# Designing a minibinder for an Fe2OG dioxygenase domain-containing protein

The target is an Fe2OG dioxygenase domain-containing protein from Mesangiospermae.

Target sequence: METAGGDAAPPPQQQRRNKSSAANKGKKGGASGGGGGGRWPPVKPKKDLQVNRLKGTHLLTVPNFFTSAEAKAFVDIAENIGFTHQGSLGPLKGEAYRDNDRISVTDPLLAQTIWESGINKIFEDISISGKVATSLNPNIRFYRYTEGQRFGRHIDESVDLGDGSRTLYTLLIYLSGKGSAKESSGQALVGGETVFYDHRGGVVAEVAPVQGLALLHLHGAKCMLHEARVVKKNINSADV

Starting binder sequence: GPPSYIAIRLIYFYRPLTPEERLRFRRRGGRDDDDDDDDDEDDEEYEELYERLADLYRNRDQREEQEEIRRQAR

Every structure and binding outcome here comes from prediction, and none has been measured.

## The binder's strand and the helices beyond it

In the binder's strand, R9 touches target T167 and lies near the like-charged target R141. Binder Y46 grazes the target, and R63 has no stable partner. Is the R9L+Y46F+R63Y variant predicted to be the better binder?

Prediction: No, worse. The binder repositions, bringing L9 against target Y143, T170 and L172. The other replacements make little contact, so losing the arginine is the likeliest cause. The starting sequence remains the best design so far, and each variant builds on the best design so far.

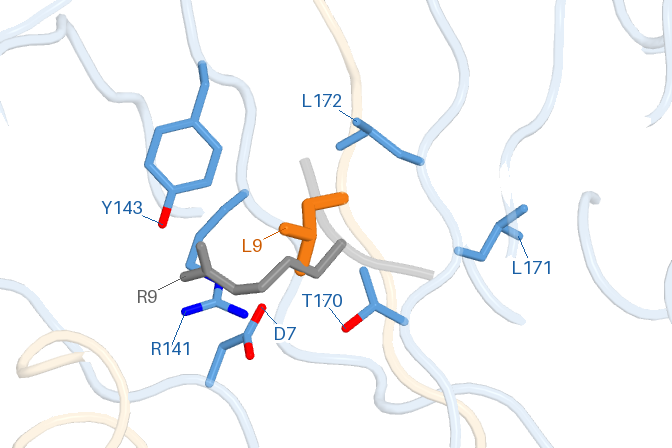
R9L near target R141, Y143, T170 and L172, with the old side chain gray, the new one orange and target residues blue. Here and below, any dashes link polar atoms that lie close in one sampled model; the discussion ignores those that don't recur across predictions.

Binder P2 touches target R144 and T146, Y14 meets target K131, L56 meets target P91, and N59 hydrogen-bonds to target R98 and D156. How should P2T+Y14Q+L56K+N59D affect complex formation?

Prediction: It is expected to be disfavoured. Q14 adds hydrogen bonds and K56 keeps its partners, but T2 loses target R144 and S176. D59 forms a salt bridge with target R98 while sitting near the acidic D156. These costs may together outweigh the gains.

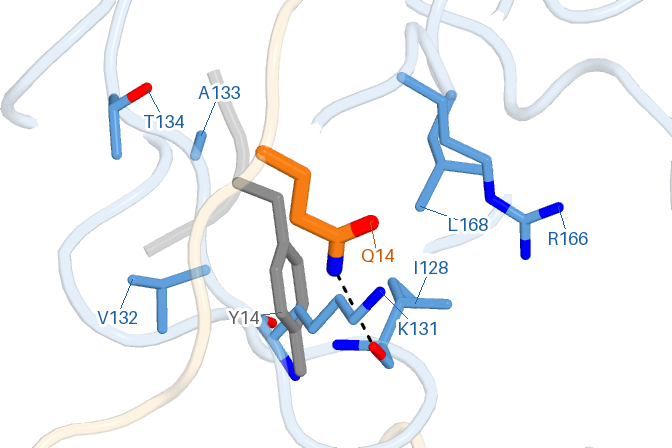
Y14Q near target I128, K131, V132 and R166.

Binder Y5 lies among target Y143, Y145 and Y174, and D55 skims target G94. R58 and E64 form salt bridges with target E157 and R102, respectively. What is the binding outcome of Y5L+D55Y+R58S+E64Q?

Prediction: No meaningful shift, so the variant is not kept. Both salt bridges go, while L5 settles against target Y145, Y174, L189 and P209. New hydrophobic contact may offset the lost charge pairs.

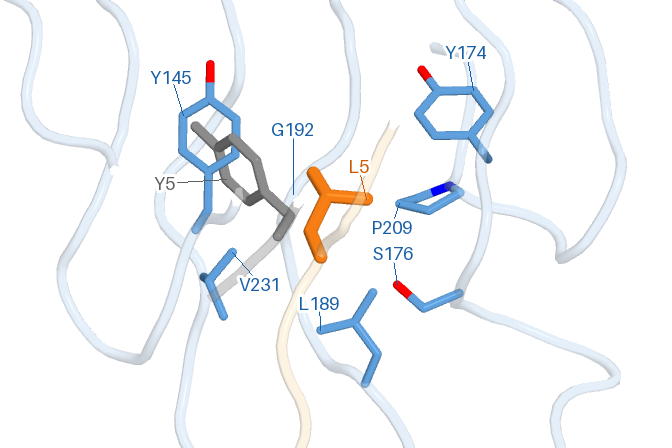
Y5L near target Y145, Y174, L189 and P209.

Binder Y5 and I11 pair their backbones with the target at Y143 and T134/S135. R15 brushes target G130, and D61 bridges target R98, R102 and R141. Does Y5G+I11V+R15E+D61E make a better or a worse binder?

Prediction: A worse binder. E61 keeps the salt bridges, but the binder moves and positions 5, 11 and 15 have no lasting contacts. Glycine, flexible and poor at forming strands, may loosen the pairing.

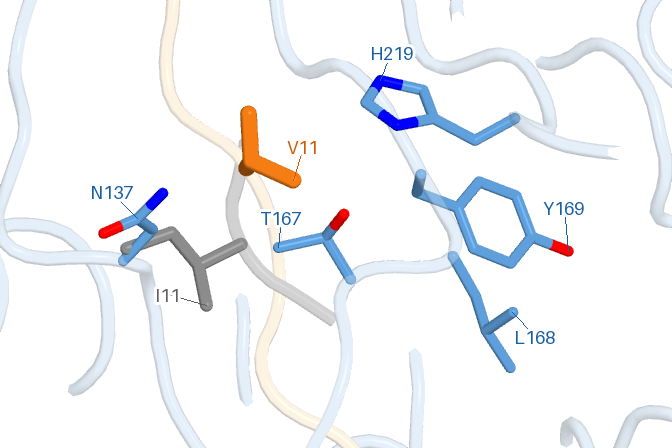
I11V near target N137, T167 and Y169.

Binder A7 sits against target Y143, R15 near target G130, and L53 against target I155. R60 bonds to target Q86, G87 and E95. Up, down or flat: how does A7L+R15M+L53V+R60Y affect binding?

Prediction: Far down. No reliable complex emerges, so there are no new contacts to interpret. Crowding at position 7 and the loss of R60's polar bonds are both possible causes.

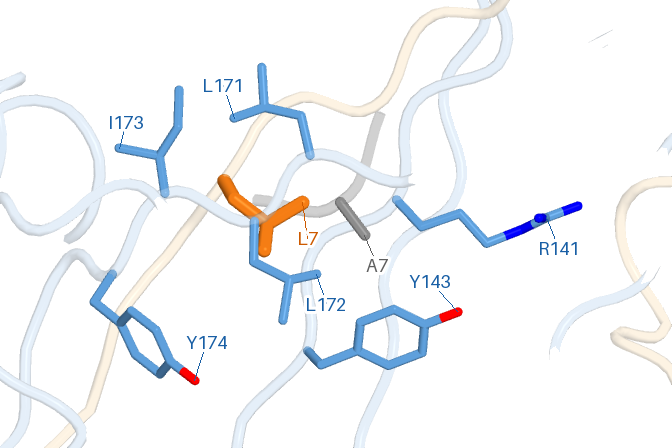
A7L laid onto the earlier pose, near target R141, Y143 and L172.

Binder L10 nestles against target F123, L136 and Y169. R15 is peripheral, and R58 pairs with target E157. Would L10Y+R15H+R58I likely compromise the binder's hold?

Prediction: Yes, severely. The binder can no longer be placed with confidence. Since an earlier variant tolerates losing R58, suspicion falls on the bulky, polar-tipped tyrosine in a hydrophobic site.

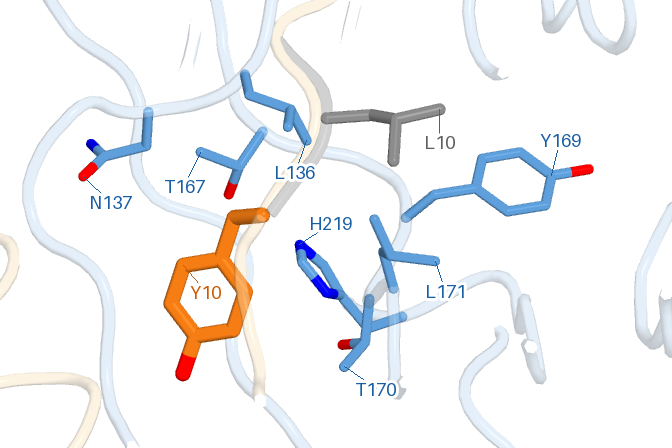
L10Y near target L136, Y169 and L171.

Binder Y12 touches target I128, A133 and Y169, among others. F13 rests on target G164 and S165, and L53 on target I155. Is Y12L+F13Y+L53Y predicted to be the better binder?

Prediction: Yes, better, and all three replacements carry forward. The strand slides along the target by two residues. L12 takes L10's former place at target F123, L136 and Y169, Y13 pairs with target T134 and S135, and R9 gains hydrogen bonds to target Y143 and T170. Helical Y53 also reaches target L225. The new register probably matches side chains to their sites better, though no single replacement can be credited.

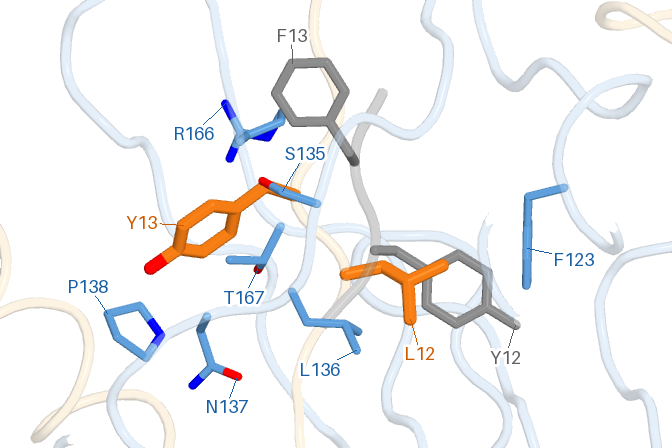
Y12L+F13Y near target F123, S135, L136 and P138.

## Side chains along the strand

Binder L10 now lies among target A111, I114, L136, I140 and L171. Y46 touches target H199 and M224, R60 bonds to target Q86 and E95, and R71 is free. How should L10Y+Y46N+R60Q+R71K affect complex formation?

Prediction: It is expected to be strongly disfavoured. Y10 stays in the pocket but loses target A111, N46 makes only glancing contact, and Q60 gives up the polar bonds. Tyrosine again seems ill suited to hydrophobic surroundings, though the other losses may contribute.

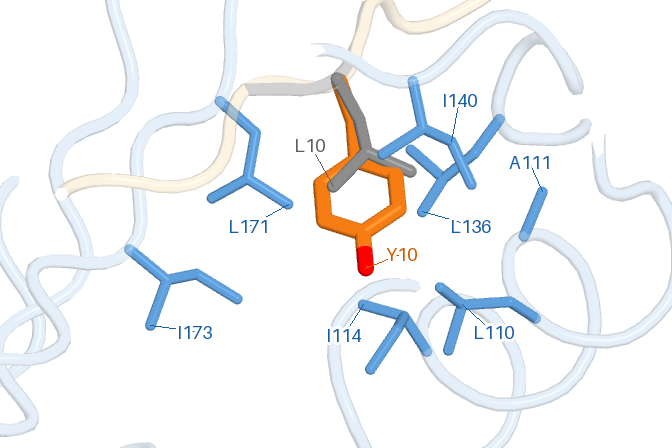
L10Y near target A111, I114, I140 and L171.

Binder L12 contacts target I119, F123, L136 and Y169. P16 touches target G164, and E47 grazes target A221. What is the binding outcome of L12I+P16F+E47L?

Prediction: A reduction. I12 trades target I119 for W115 and A133, F16 meets target K131, and R9 loses its hydrogen bond to target Y143. Isoleucine branches nearer the backbone than leucine and may seat the strand less well.

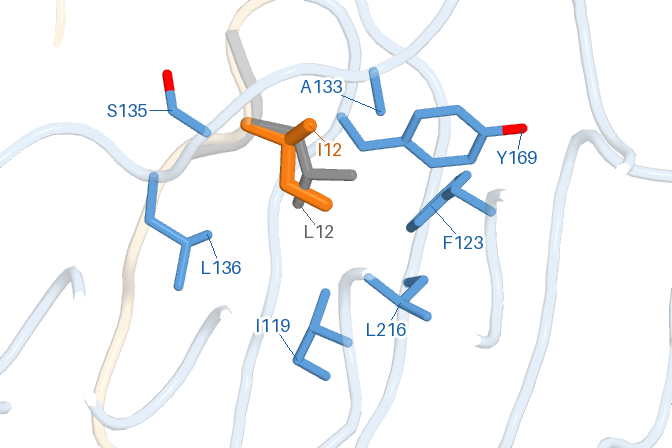
L12I near target I119, F123, L136 and Y169.

Binder I8 lies against target I140, F142, I173 and L175, I11 against target N137 and T167, and L12 in the pocket by target F123. E45 hydrogen-bonds to target H199. Does I8M+I11V+L12V+E45R make a better or a worse binder?

Prediction: A worse binder, even though M8 also reaches target F66, F74 and I114. V11 keeps its neighbours, V12 trades target I119 for W115, and R45 loses the hydrogen bond. The shorter valines may underfill their sites.

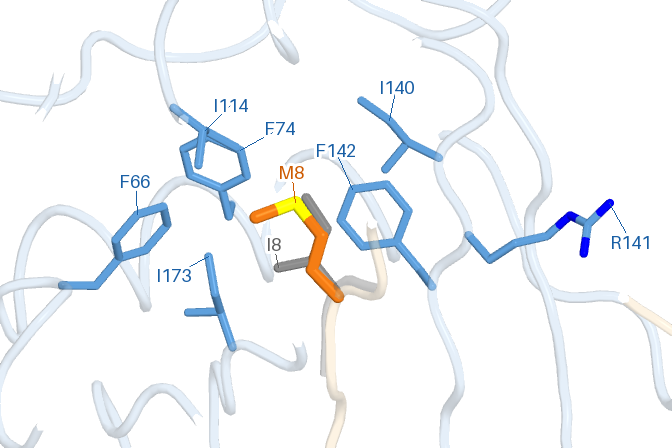
I8M near target F66, F74, I114 and F142.

Binder Y13 touches target N137, P138, L161 and T167, and Y14 occupies the site by target I128 and Y169. D33 skims target S127, and E64 bridges target R102 and R141. Up, down or flat: how does Y13H+Y14R+D33A+E64P affect binding?

Prediction: Down. The strand slips back toward its starting register, with H13 at target G164 and S165 and R14 near the like-charged target K131. A33 and P64 are disengaged. The tyrosines probably help hold the register, and proline may also disturb its helix.

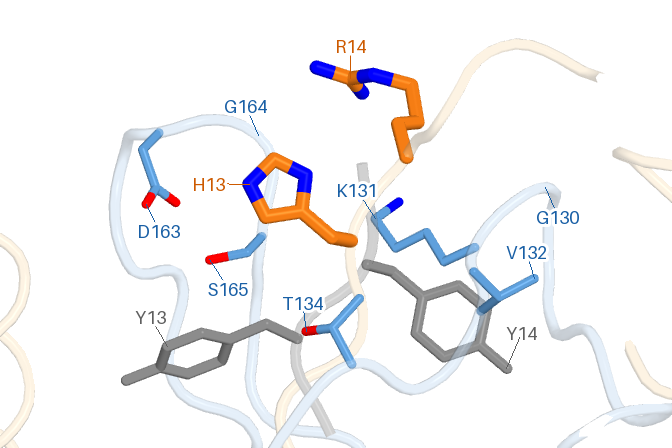
Y13H+Y14R near target K131, V132, G164 and S165.

Binder A7 touches target Y174, R15 meets target V132 and T134, and R31 pairs with target D125 and S127. Y50 covers target I155, G220 and A221. Would A7I+R15V+R31I+Y50F likely compromise the hold?

Prediction: Yes, probably. I7 adds target Y143 and L172, and V15 and I31 keep their backbone pairing. However, F50 retains only target I155, and R9 loses its hydrogen bonds to target Y143 and T170. Either loss could explain the decline.

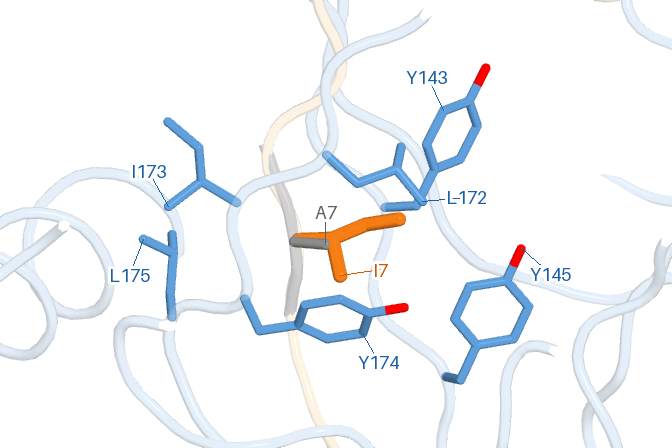
A7I near target Y143, L172 and Y174.

Binder R9 hydrogen-bonds to target Y143 and T170 and forms a salt bridge with target D156. Y13 touches target P138, Y53 meets target I155 and L225, and L56 brushes target P91. Is R9W+Y13L+Y53I+L56W predicted to be the better binder?

Prediction: No, worse. The binder resettles, with W9 in the same site but without arginine's polar bonds. L13 loses target P138, and I53 and W56 make little or no contact. Bulk alone seems a poor substitute for charge at position 9.

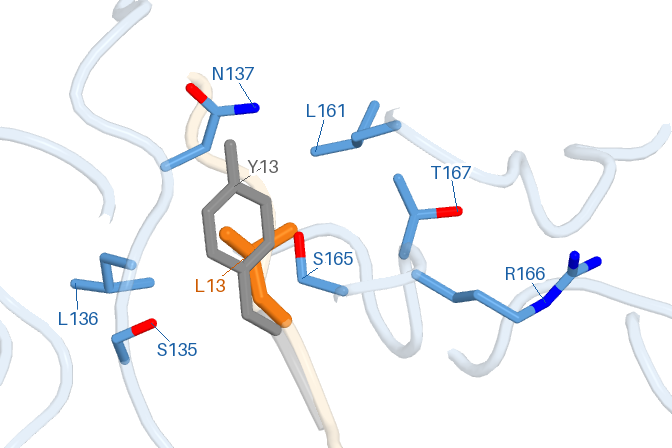
Y13L near target N137, L161, S165 and T167.

Binder Y13 lays its ring by target P138 and T167, E47 grazes target A221, and L49 touches target H199. How should Y13Q+E47L+L49Q affect complex formation?

Prediction: It is expected to be disfavoured. Q13 hydrogen-bonds to target S135 and N137 but leaves P138 and T167, and binder R9 loses its side-chain bonds. L47 and Q49 keep their neighbours. Every variant removing Y13 has declined, suggesting that its ring helps seat the strand.

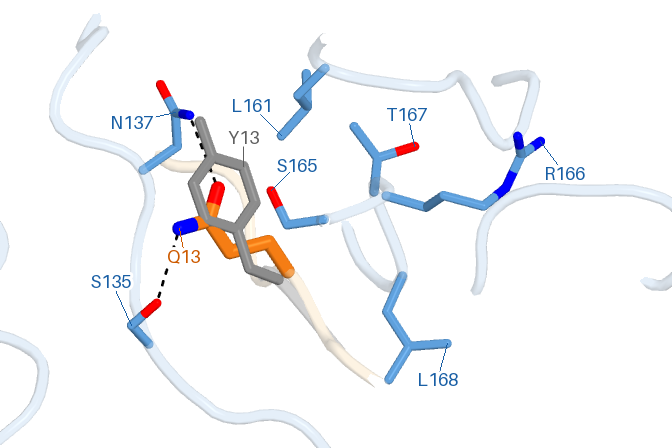
Y13Q near target S135, N137, L161 and S165.

## The arginine patch, the acidic loop and the strand

Binder D61 bridges target R98, R102 and R141 and hydrogen-bonds to target Y143. Q66 touches target V159, E68 skims target N139, and R28 is free. What is the binding outcome of R28K+D61N+Q66M+E68D?

Prediction: A reduction. Neutral N61 loses the salt bridges and bonds to the backbone of target A96. D68 picks up target R141 and M66 adds target E157, but these apparently cannot replace an acid amid the arginines.

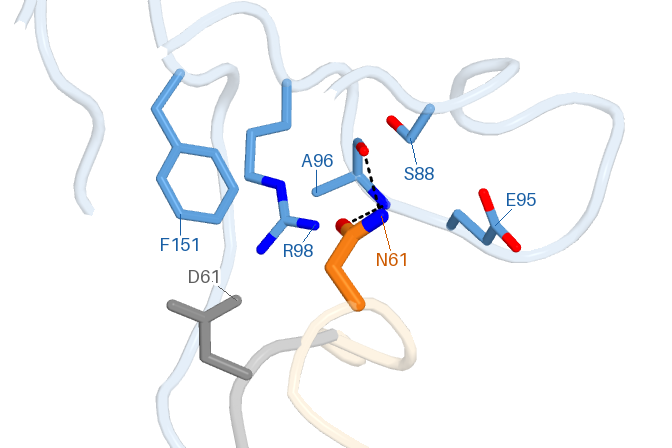
D61N near target E95, A96 and R98.

Binder S4 touches target T146, and I6 lies by target V75, E79, F83 and L175. In the acidic loop, D33 brushes target S127 and I128, and E41 has no regular partner. Does S4I+I6D+D33V+E41L make a better or a worse binder?

Prediction: A better binder, and all four replacements join the best design so far. I4 adds target R144, and D6 hydrogen-bonds to target S176 despite the nearby acidic E79. V33 fits against target H58, I128 and L218, and L41 against target H199. Hydrophobic anchoring of the loop plausibly helps, though no replacement is tested alone.

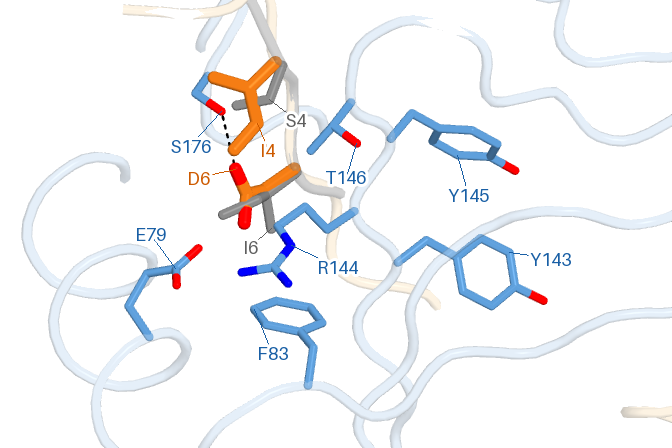
S4I+I6D near target E79, R144, T146 and S176.

Binder A7 touches target L172 and Y174, Y50 hydrogen-bonds to the backbone of target S158, and N59 bonds to target R98 and D156. Up, down or flat: how does A7I+Y50H+N59D affect binding?

Prediction: Flat, so the variant is set aside. I7 adds target Y143, H50 keeps the ring's contacts while bonding to target G220 instead, and D59 pairs with target R98. These look like even trades, so A7I and N59D need not be behind the earlier declines.

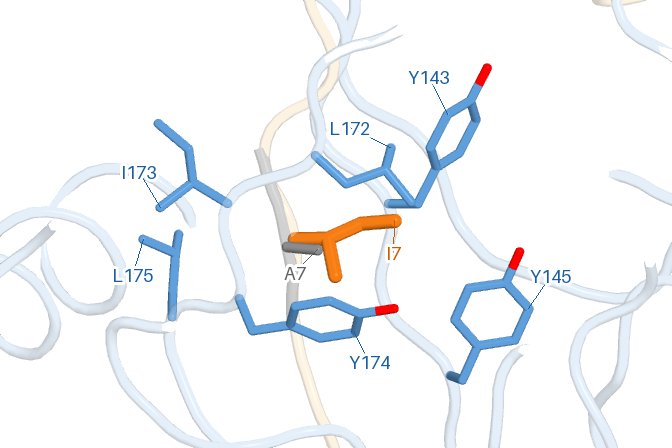
A7I near target Y143, L172 and Y174.

Binder L12 contacts target F123, L136 and Y169, and Y53 meets target I155 and L225. D61 bridges target R98 and R102, while E65 bonds to target N137, N139 and R141. Would L12V+Y53W+D61G+E65L likely compromise the hold?

Prediction: Yes, severely. V12 keeps its partners and W53 adds target H199, but G61 and L65 surrender their salt bridges. Removing both acids from the arginine patch is the likeliest cause, and glycine may also weaken the helix.

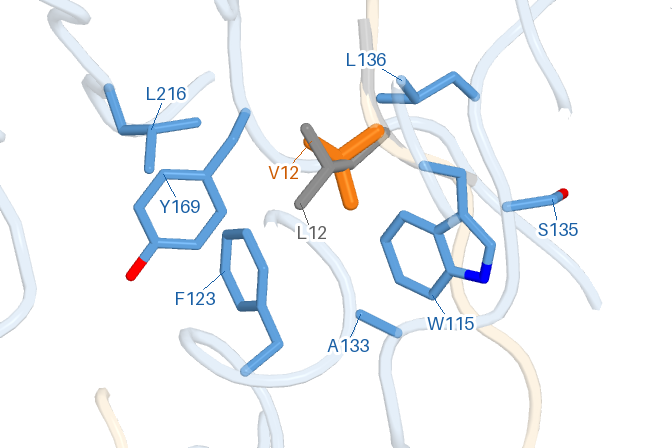
L12V near target F123, L136 and Y169.

## The whole interface

The best design overall combines Y12L+F13Y+L53Y with S4I+I6D+D33V+E41L. It is predicted to bind far better than the start, with a confidently modelled interface.

Final binder sequence: GPPIYDAIRLILYYRPLTPEERLRFRRRGGRDVDDDDDDDLDDEEYEELYERYADLYRNRDQREEQEEIRRQAR

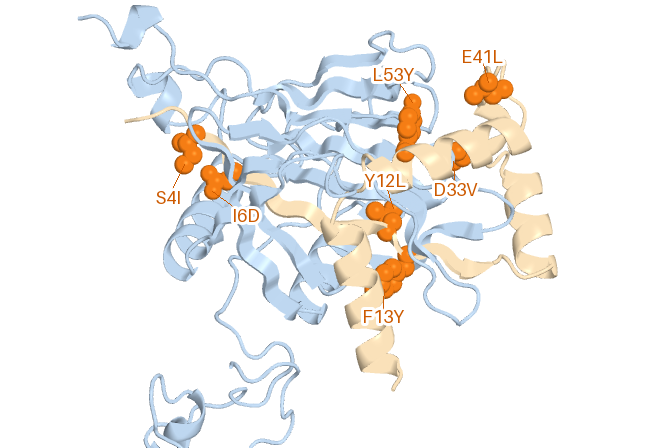
The final complex, with the target pale blue, the binder pale orange and side chains that differ from the start as orange spheres.

The predictions favour a long binder strand, roughly positions 4 to 16, paired with the target's backbone. Because replacements come in groups, individual preferences remain inferences. Aliphatic I8, L10 and L12 suit the hydrophobic sites, R9 supplies polar bonds to target Y143 and D156, and Y13 and Y14 appear to hold the register.

Beyond the strand, the predictions favour hydrophobic anchors at binder positions 33 and 41, aromatic rings at 50 and 53, and arginine at 60 facing target E95. Acids at 61 and 65, supported by 64, complement target R98, R102 and R141.

They argue against glycine at binder position 5, hydrophobic residues at 9, tyrosine at 10, valine or isoleucine at 12, replacing Y13, and removing the charge at 61. Added contacts seem to help most when the strand stays seated and its polar anchors survive.